Scientist: How does a nanobody grip a site where small and nonpolar helix residues lie among charged ones? The target is a JAB domain-containing protein from Sphingomonas.

Target sequence: MSFQRANFPVTLKGKDAARAFLAPSVIGDRSGGWWVAHVDEQVRCIHLARYPSEPMGADDALPAGAILGDAVRLGSAGLVLASPSSSQSELATRGRLTRELARVAESVDVTVVDHLLFTGGHCVSLRGVGLL

Starting nanobody: QVQLVESGGGLVQPRGSLRLSCAASGFISDIVVMSWYRQAPGKEREMVSTIVMKNDKTNYSDSVKGRFTISRDNAKNTVYLHMNSLKPEDTAVYYCNAASYSSSPWGQGTQVTVSS

Predicted complex (target, then binder):
């Protein structure tokens, strides 16, 4: 049966490593939630979690409290986010929400490393396109 | 689970001062970070200031550094935003947000208007 954690956590340095690690979770998730890889100072994944979206007025919101609460509990140094996207119109909104999370995360000494959007067989790095 | 009520907004002259309050109730032990945001008409909301409940570490946006101060009163479960040297550009609805383990609730907002 399922046993113990691997002794060598997966390292998520760079878009390609993060995509390979996160794609199975995001693509397989029909509920459309936000996936977060919590990483240490060497960008090694220490925990992978899914967070549902929070409805909020005209804008959907990241569940920042749940994410940051877990980050504090786990001692995360960084966060690598991943989510599905149905259209390119979501890029600007996802960029804004991710920047808001990043500003609050600085308060608890946590760095948002990147946010990968998975759309139509493609993966877009929000940091890579200058939205973070 | 966590409820937030803002107060203290109003009309103020330029270079004036104002203090906003955000009172928290419910499962307040779950709160990790309290934040003030603001939103002017036709603009995106923006973070103004944050305070970490565990150690009172604060952060400020560049637009308010040196003019605004966030603080809290643990006995009253209240976070304050002390706004000094107010400018017409500070006119907005100010919102309090709690990043807590179970939710990220927002208050109803309080209007601050700095006359031109």
């Amino acid at each position: 049966m399922s046993f113990q954690r691997a002794n060598f956590p997966v390292t998520l340095k760079g878009k390609d490593a993060a995509r390979a690690f996160l794609a199975p979770s995001v693509i397989g998730d029909r509920s459309g939630g936000w996936w977060v890889a919590h990483v240490d100072e060497q960008v090694r994944c220490i925990h992978l979690a899914r967070y549902p979206s929070e409805p909020m007025g005209a804008d959907d919101a990241l569940p920042a409290g749940a994410i940051l609460g877990d980050a504090v509990r786990l001692g995360s140094a960084g966060l690598v986010l991943a989510s599905p996207s149905s259209s390119q119109s979501e890029l600007a909104t996802r960029g804004r929400l991710t920047r808001e999370l990043a500003r609050v995360a600085e308060s608890v000494d946590v760095t948002v490393v990147d946010h990968l959007l998975f759309t139509g067989g493609h993966c877009v790095s929000l940091r890579g396109v200058g939205l973070l | 689970q966590v409820q937030l009520v803002e107060s203290g907004g109003g009309l103020v002259q330029p270079r004036g001062s104002l203090r906003l309050s955000c009172a928290a109730s419910g499962f307040i032990s779950d709160i990790v970070v309290m934040s003030w945001y603001r939103q002017a008409p036709g603009k995106e909301r923006e973070m103004v200031s944050t305070i970490v409940m565990k150690n009172d570490k604060t952060n400020y946006s560049d637009s308010v550094k040196g003019r605004f101060t966030i603080s809290r009163d643990n006995a009253k479960n209240t976070v304050y935003l002390h706004m000094n040297s107010l400018k017409p550009e500070d006119t907005a609805v100010y919102y309090c947000n709690a990043a807590s383990y179970s939710s990220s609730p927002w208050g109803q907002g309080t209007q601050v208007t700095v006359s031109s």

Colleague: It has to cover nonpolar surface while satisfying nearby polar groups. All structures and binding effects here are computed, not measured. Numbering is sequential along each chain, and each trial alters the best binder so far, the parent.

Scientist: Does Tyr101 to Phe, in CDR3, retain less affinity than the parent?

Colleague: Yes, less is predicted. Tyr101 rests against target Gly69, and with Phe no reliable pose emerges. Only a hydroxyl is removed, and that contact doesn't explain why it matters.

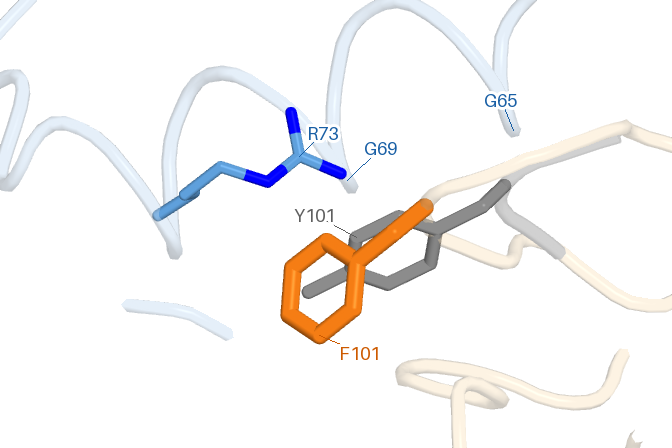
Tyr101 to Phe by target Gly65, Gly69 and Arg73, with the old side chain gray, the new orange and target residues blue. Here and below, any dashes link polar atoms that lie close in one sampled model; some don't hold up in repeat predictions, and the text doesn't count them.

Scientist: Does binding go down with Ser35 to Leu, Ala99 to Leu, Ser100 to Tyr and Tyr101 to Thr?

Colleague: Yes, predicted binding falls, and the pose is uncertain. Ser100 had a backbone hydrogen bond with target Ala66. Added bulk or the missing ring could be responsible.

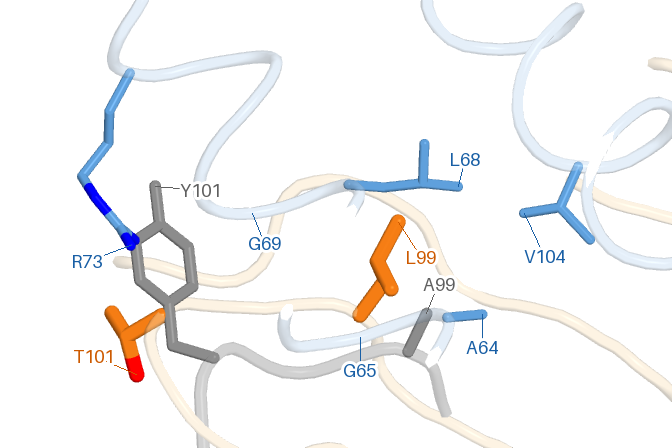
Tyr101 to Thr and Ala99 to Leu by target Ala64, Gly65 and Gly69.

Scientist: Is binding preserved, improved or reduced following Ser103 to Asn in CDR3?

Colleague: Improved, the prediction says, so this becomes the parent. Ser103 grazes target Glu54, while Asn has no lasting contact. The benefit may be indirect: binder Asn59 gains a hydrogen bond to target Ser107, and Ala99 settles against target Ala64.

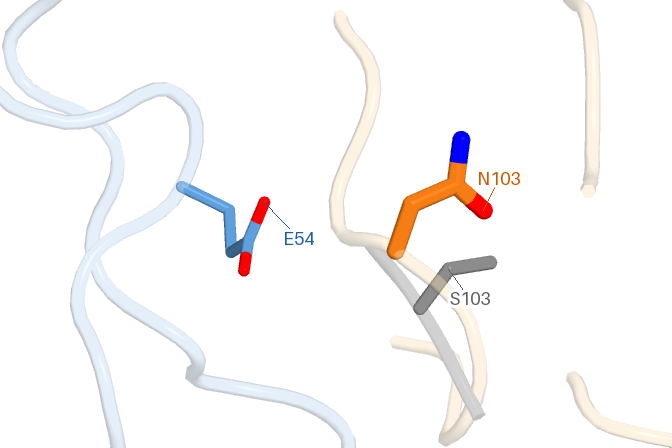
Ser103 to Asn by target Glu54.

Scientist: Which way does affinity move with Val33 to Asn, Ser100 to Lys and Ser104 to Thr?

Colleague: Sharply downward in the model, with no dependable pose. Val33 in CDR1 covered target Val104, and Ser104 in CDR3 hydrogen-bonded to the target backbone at Ala64 and Gly65. Polar Asn may suit that valine poorly, but it isn't tested alone.

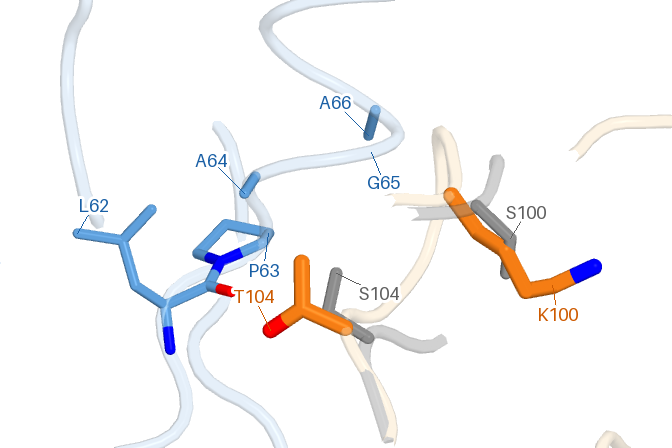
Ser104 to Thr and Ser100 to Lys, overlaid on the parent's pose, by target Ala64, Gly65 and Ala66.

Scientist: Do Thr50 to Ser, Tyr101 to Trp and Ser104 to Glu leave less affinity?

Colleague: Yes, much less is predicted, and placement is doubtful. All three original residues made hydrogen bonds: Thr50 to target Ser107, the others to the target's backbone. Different lengths may spoil that geometry.

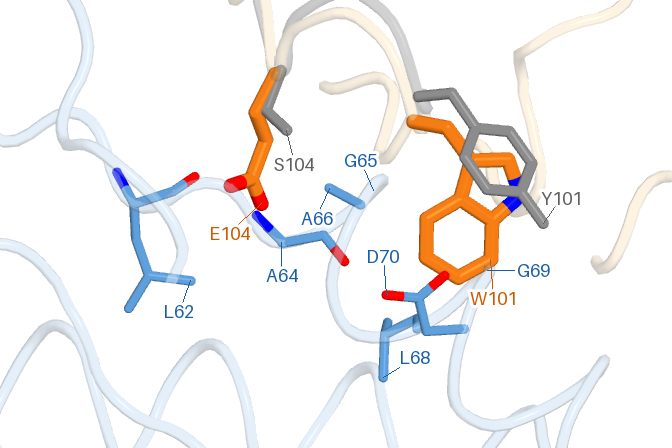
Tyr101 to Trp and Ser104 to Glu, overlaid on the parent's pose, by target Ala64, Gly65 and Gly69.

Scientist: Does binding fall after Lys57 to Arg, Ser100 to Ala and Ser104 to Asp?

Colleague: No, predicted binding rises greatly, and all three carry forward. Arg57 in CDR2 keeps the salt bridge to target Asp109, and Ala100 hardly touches the target, like Ser before it. Asp104 keeps the backbone hydrogen bonds and adds packing on target Pro63 and Ala64, despite the like charge of target Glu54 nearby. That packing may help, though the credit can't be divided.

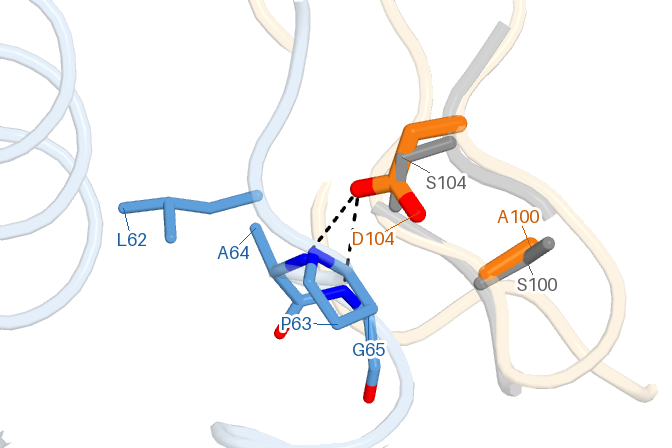
Ser104 to Asp and Ser100 to Ala by target Pro63, Ala64 and Gly65.

Scientist: How does binding fare with Ser35 to Glu, Arg57 to Lys, Tyr101 to Lys and Asp104 to Asn?

Colleague: It is predicted to be reduced. Glu35 gains a salt bridge with target Arg103, but binder Arg45 loses one with target Glu100. Lys101 gives up the ring's packing on target Ala66 and Gly69, and Asn104 keeps only the bond to target Gly65. The losses seem to outweigh the new pairing.

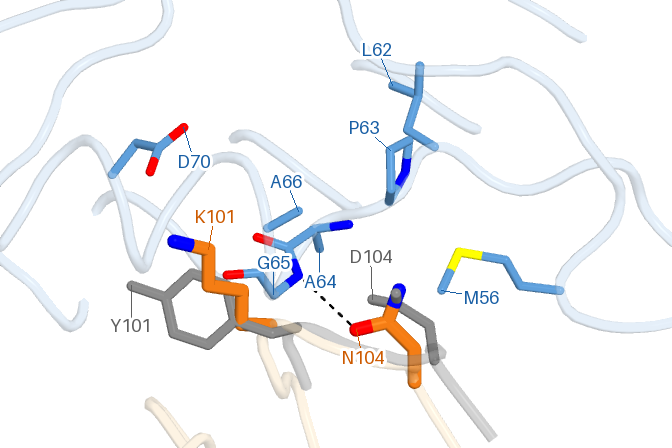
Asp104 to Asn and Tyr101 to Lys by target Pro63, Ala64, Gly65 and Ala66.

Scientist: Which direction does affinity take with Asp104 to Asn alone?

Colleague: It stays about level in the prediction, so the parent stands. Asn keeps the packing and backbone bonds without the repulsion from target Glu54. Shape and hydrogen bonding apparently matter more than charge here.

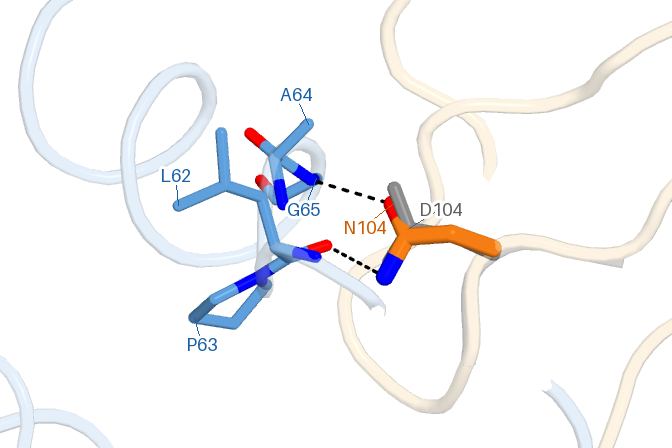
Asp104 to Asn by target Pro63, Ala64 and Gly65.

Scientist: Does Val33 to Tyr retain less affinity?

Colleague: Yes, far less is predicted. Valine's contact with target Val104 gives way to an unresolved pose, so the contacts offer no explanation.

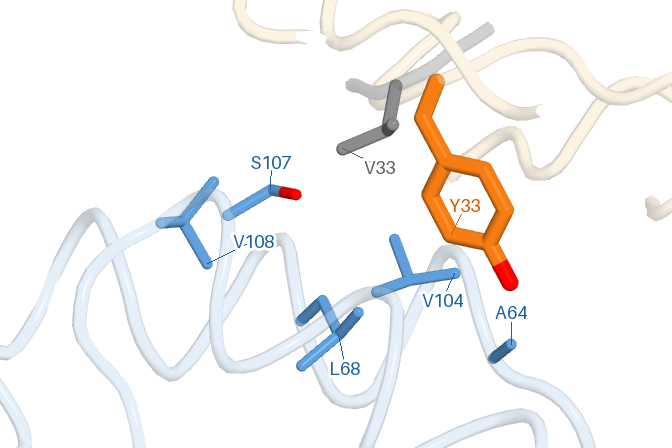
Val33 to Tyr by target Ala64, Leu68 and Val104.

Scientist: Does binding drop with Ser35 to Ile, Val52 to Ile, Arg57 to Thr and Ala99 to Arg?

Colleague: Yes, steeply in the model, leaving no trustworthy pose. Val52 lay against target Ser107 and Val108. Thr57 cannot form the salt bridge, and Arg99 may be too large beside target Ala64.

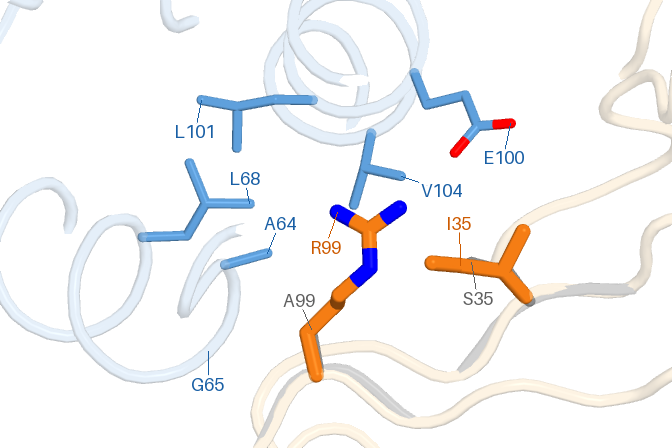
Ala99 to Arg and Ser35 to Ile, overlaid on the parent's pose, by target Ala64, Leu68 and Val104.

Scientist: Is binding preserved, improved or reduced by Thr50 to Tyr, Arg57 to Gln and Ala99 to Leu?

Colleague: Greatly reduced, by prediction, with uncertain docking. Gln removes the charge facing target Asp109, while Tyr and Leu could crowd target Ser107 and Ala64. No single cause is isolated.

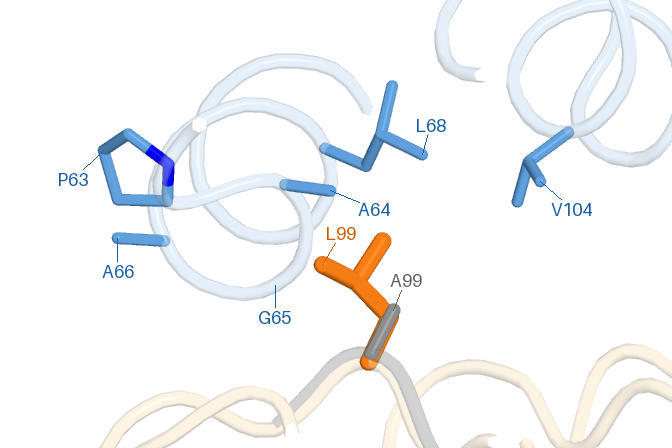
Ala99 to Leu, overlaid on the parent's pose, by target Ala64, Gly65 and Leu68.

Scientist: Where does affinity go with Val33 to Tyr, Lys54 to Val, Arg57 to Lys and Asp104 to Asn?

Colleague: Upward, as computed, making this the parent. Tyr33 reaches beyond target Val104 to Ala64 and Leu68, and binder Val32 now meets target Gly65 and Leu68. Asn104 hydrogen-bonds to target Glu54 and the Gly65 backbone. In CDR2, Val54 brushes target Val108 where Lys had no steady contact, Lys57 leans on target Ser107 without the salt bridge, and Val52 loses its packing. Since Tyr33 alone fared badly, it seems to depend on the accompanying replacements.

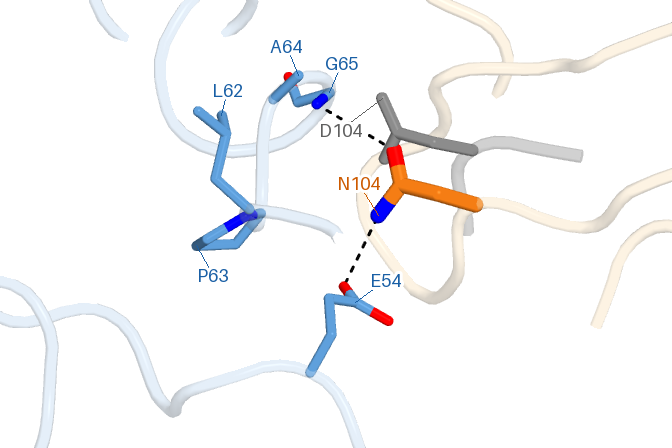
Asp104 to Asn by target Glu54, Ala64 and Gly65.

Scientist: Does Tyr33 to Thr hold less affinity?

Colleague: Yes, far less is expected. Thr reaches only target Val104, losing Ala64 and Leu68. Binder Val52's packing and Lys57's salt bridge return without compensating, which suggests that this parent relies on the ring's broad coverage.

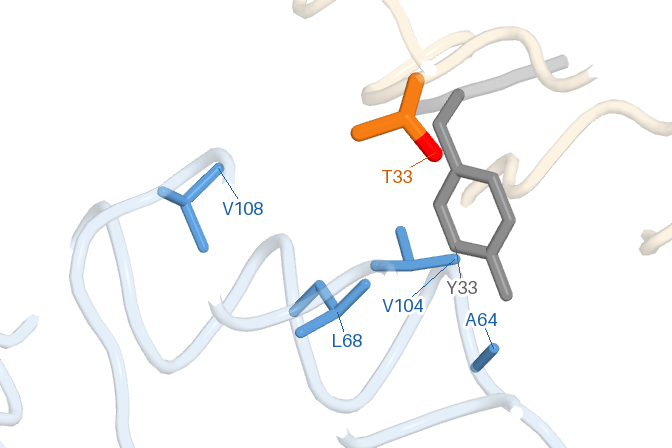
Tyr33 to Thr by target Ala64, Leu68 and Val104.

Scientist: Does binding decline with Lys57 to Leu, Ala99 to Val, Ala100 to Leu and Asn104 to Ser?

Colleague: Yes, predicted binding plunges and the pose is unclear. Both alanines lie by the target's Ala64 to Ala66 stretch, perhaps with little room to grow, and Ser104 may not reach target Glu54.

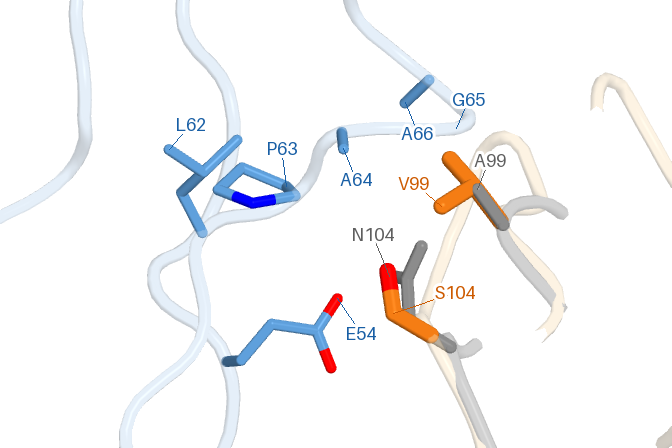
Asn104 to Ser and Ala99 to Val, overlaid on the parent's pose, by target Glu54, Ala64 and Gly65.

Scientist: What happens to binding with Val32 to Ile, Tyr33 to Asn, Ala100 to Trp and Asn104 to Thr?

Colleague: It is greatly reduced in the prediction, without a credible pose. Val32 and Tyr33 together covered target Leu68. Losing that ring plausibly contributes, as it did with Thr33.

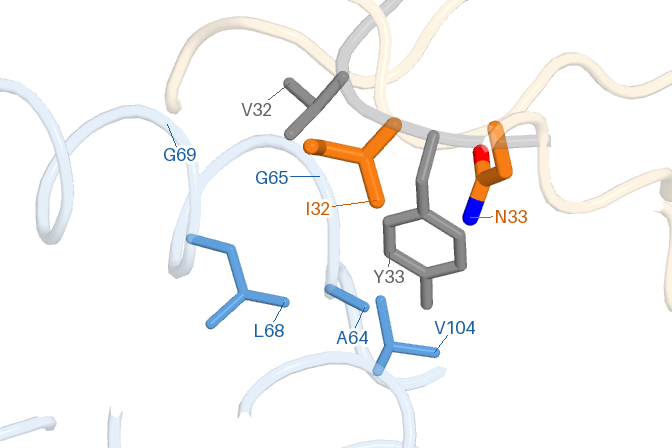
Val32 to Ile and Tyr33 to Asn by target Gly65, Leu68 and Val104.

Scientist: Which way does affinity move with Tyr33 to Arg, Val54 to Asp, Thr58 to Ile and Tyr101 to Leu?

Colleague: Far downward, as modelled, with no settled pose. Charges replace side chains facing nonpolar target residues, including Leu68 and Val108. Leu101 also cannot reproduce tyrosine's hydrogen bonds to target Arg73 and the Gly69 backbone. Any of these may contribute.

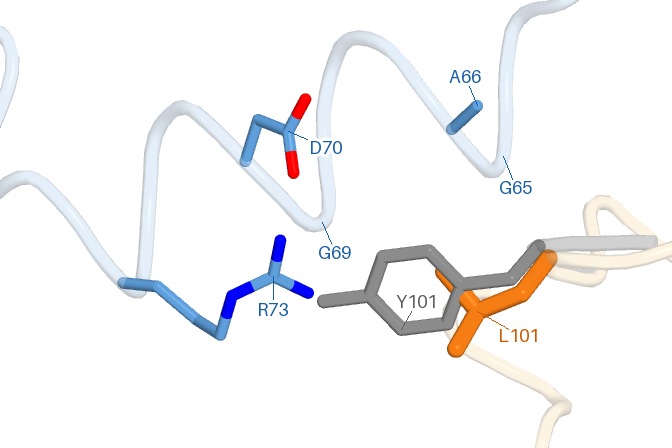
Tyr101 to Leu, overlaid on the parent's pose, by target Ala66, Gly69 and Arg73.

Scientist: Which design is best overall?

Colleague: The one carrying Tyr33, Val54, Ala100, Asn103 and Asn104. It is predicted to bind far better than the start, with a confidently modelled interface.

Final sequence: QVQLVESGGGLVQPRGSLRLSCAASGFISDIVYMSWYRQAPGKEREMVSTIVMVNDKTNYSDSVKGRFTISRDNAKNTVYLHMNSLKPEDTAVYYCNAAAYSNNPWGQGTQVTVSS

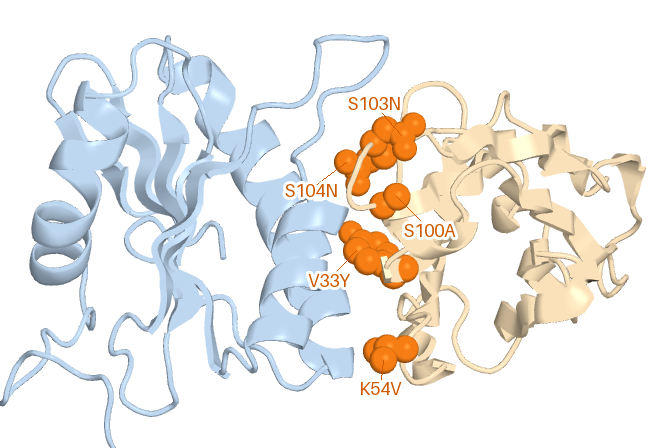
The final complex, with target pale blue, binder pale orange and side chains differing from the start as orange spheres.

Scientist: What does this target want from a binder?

Colleague: The predictions favor nonpolar coverage of target Ala64, Leu68 and Val104, supplied by binder Val32 and Tyr33, though that tyrosine helps only in the right setting. They favor Tyr101 lying over target Gly69 and bonding to Arg73, Asn103 in CDR3, and Asn or Asp at binder 104 to meet the target's backbone.

The framework supplies polar partners: binder Tyr37 hydrogen-bonds to target Glu100, while Glu44 and Arg45 pair with target Arg96 and Asp59. Binder Met47 covers target Arg103 and Val104.

The predictions argue against replacing Tyr101, or shrinking Tyr33 once it fits. Enlarging binder positions 99 and 100 or removing the positive charge at 57 also looks risky, although those replacements appear only in combinations.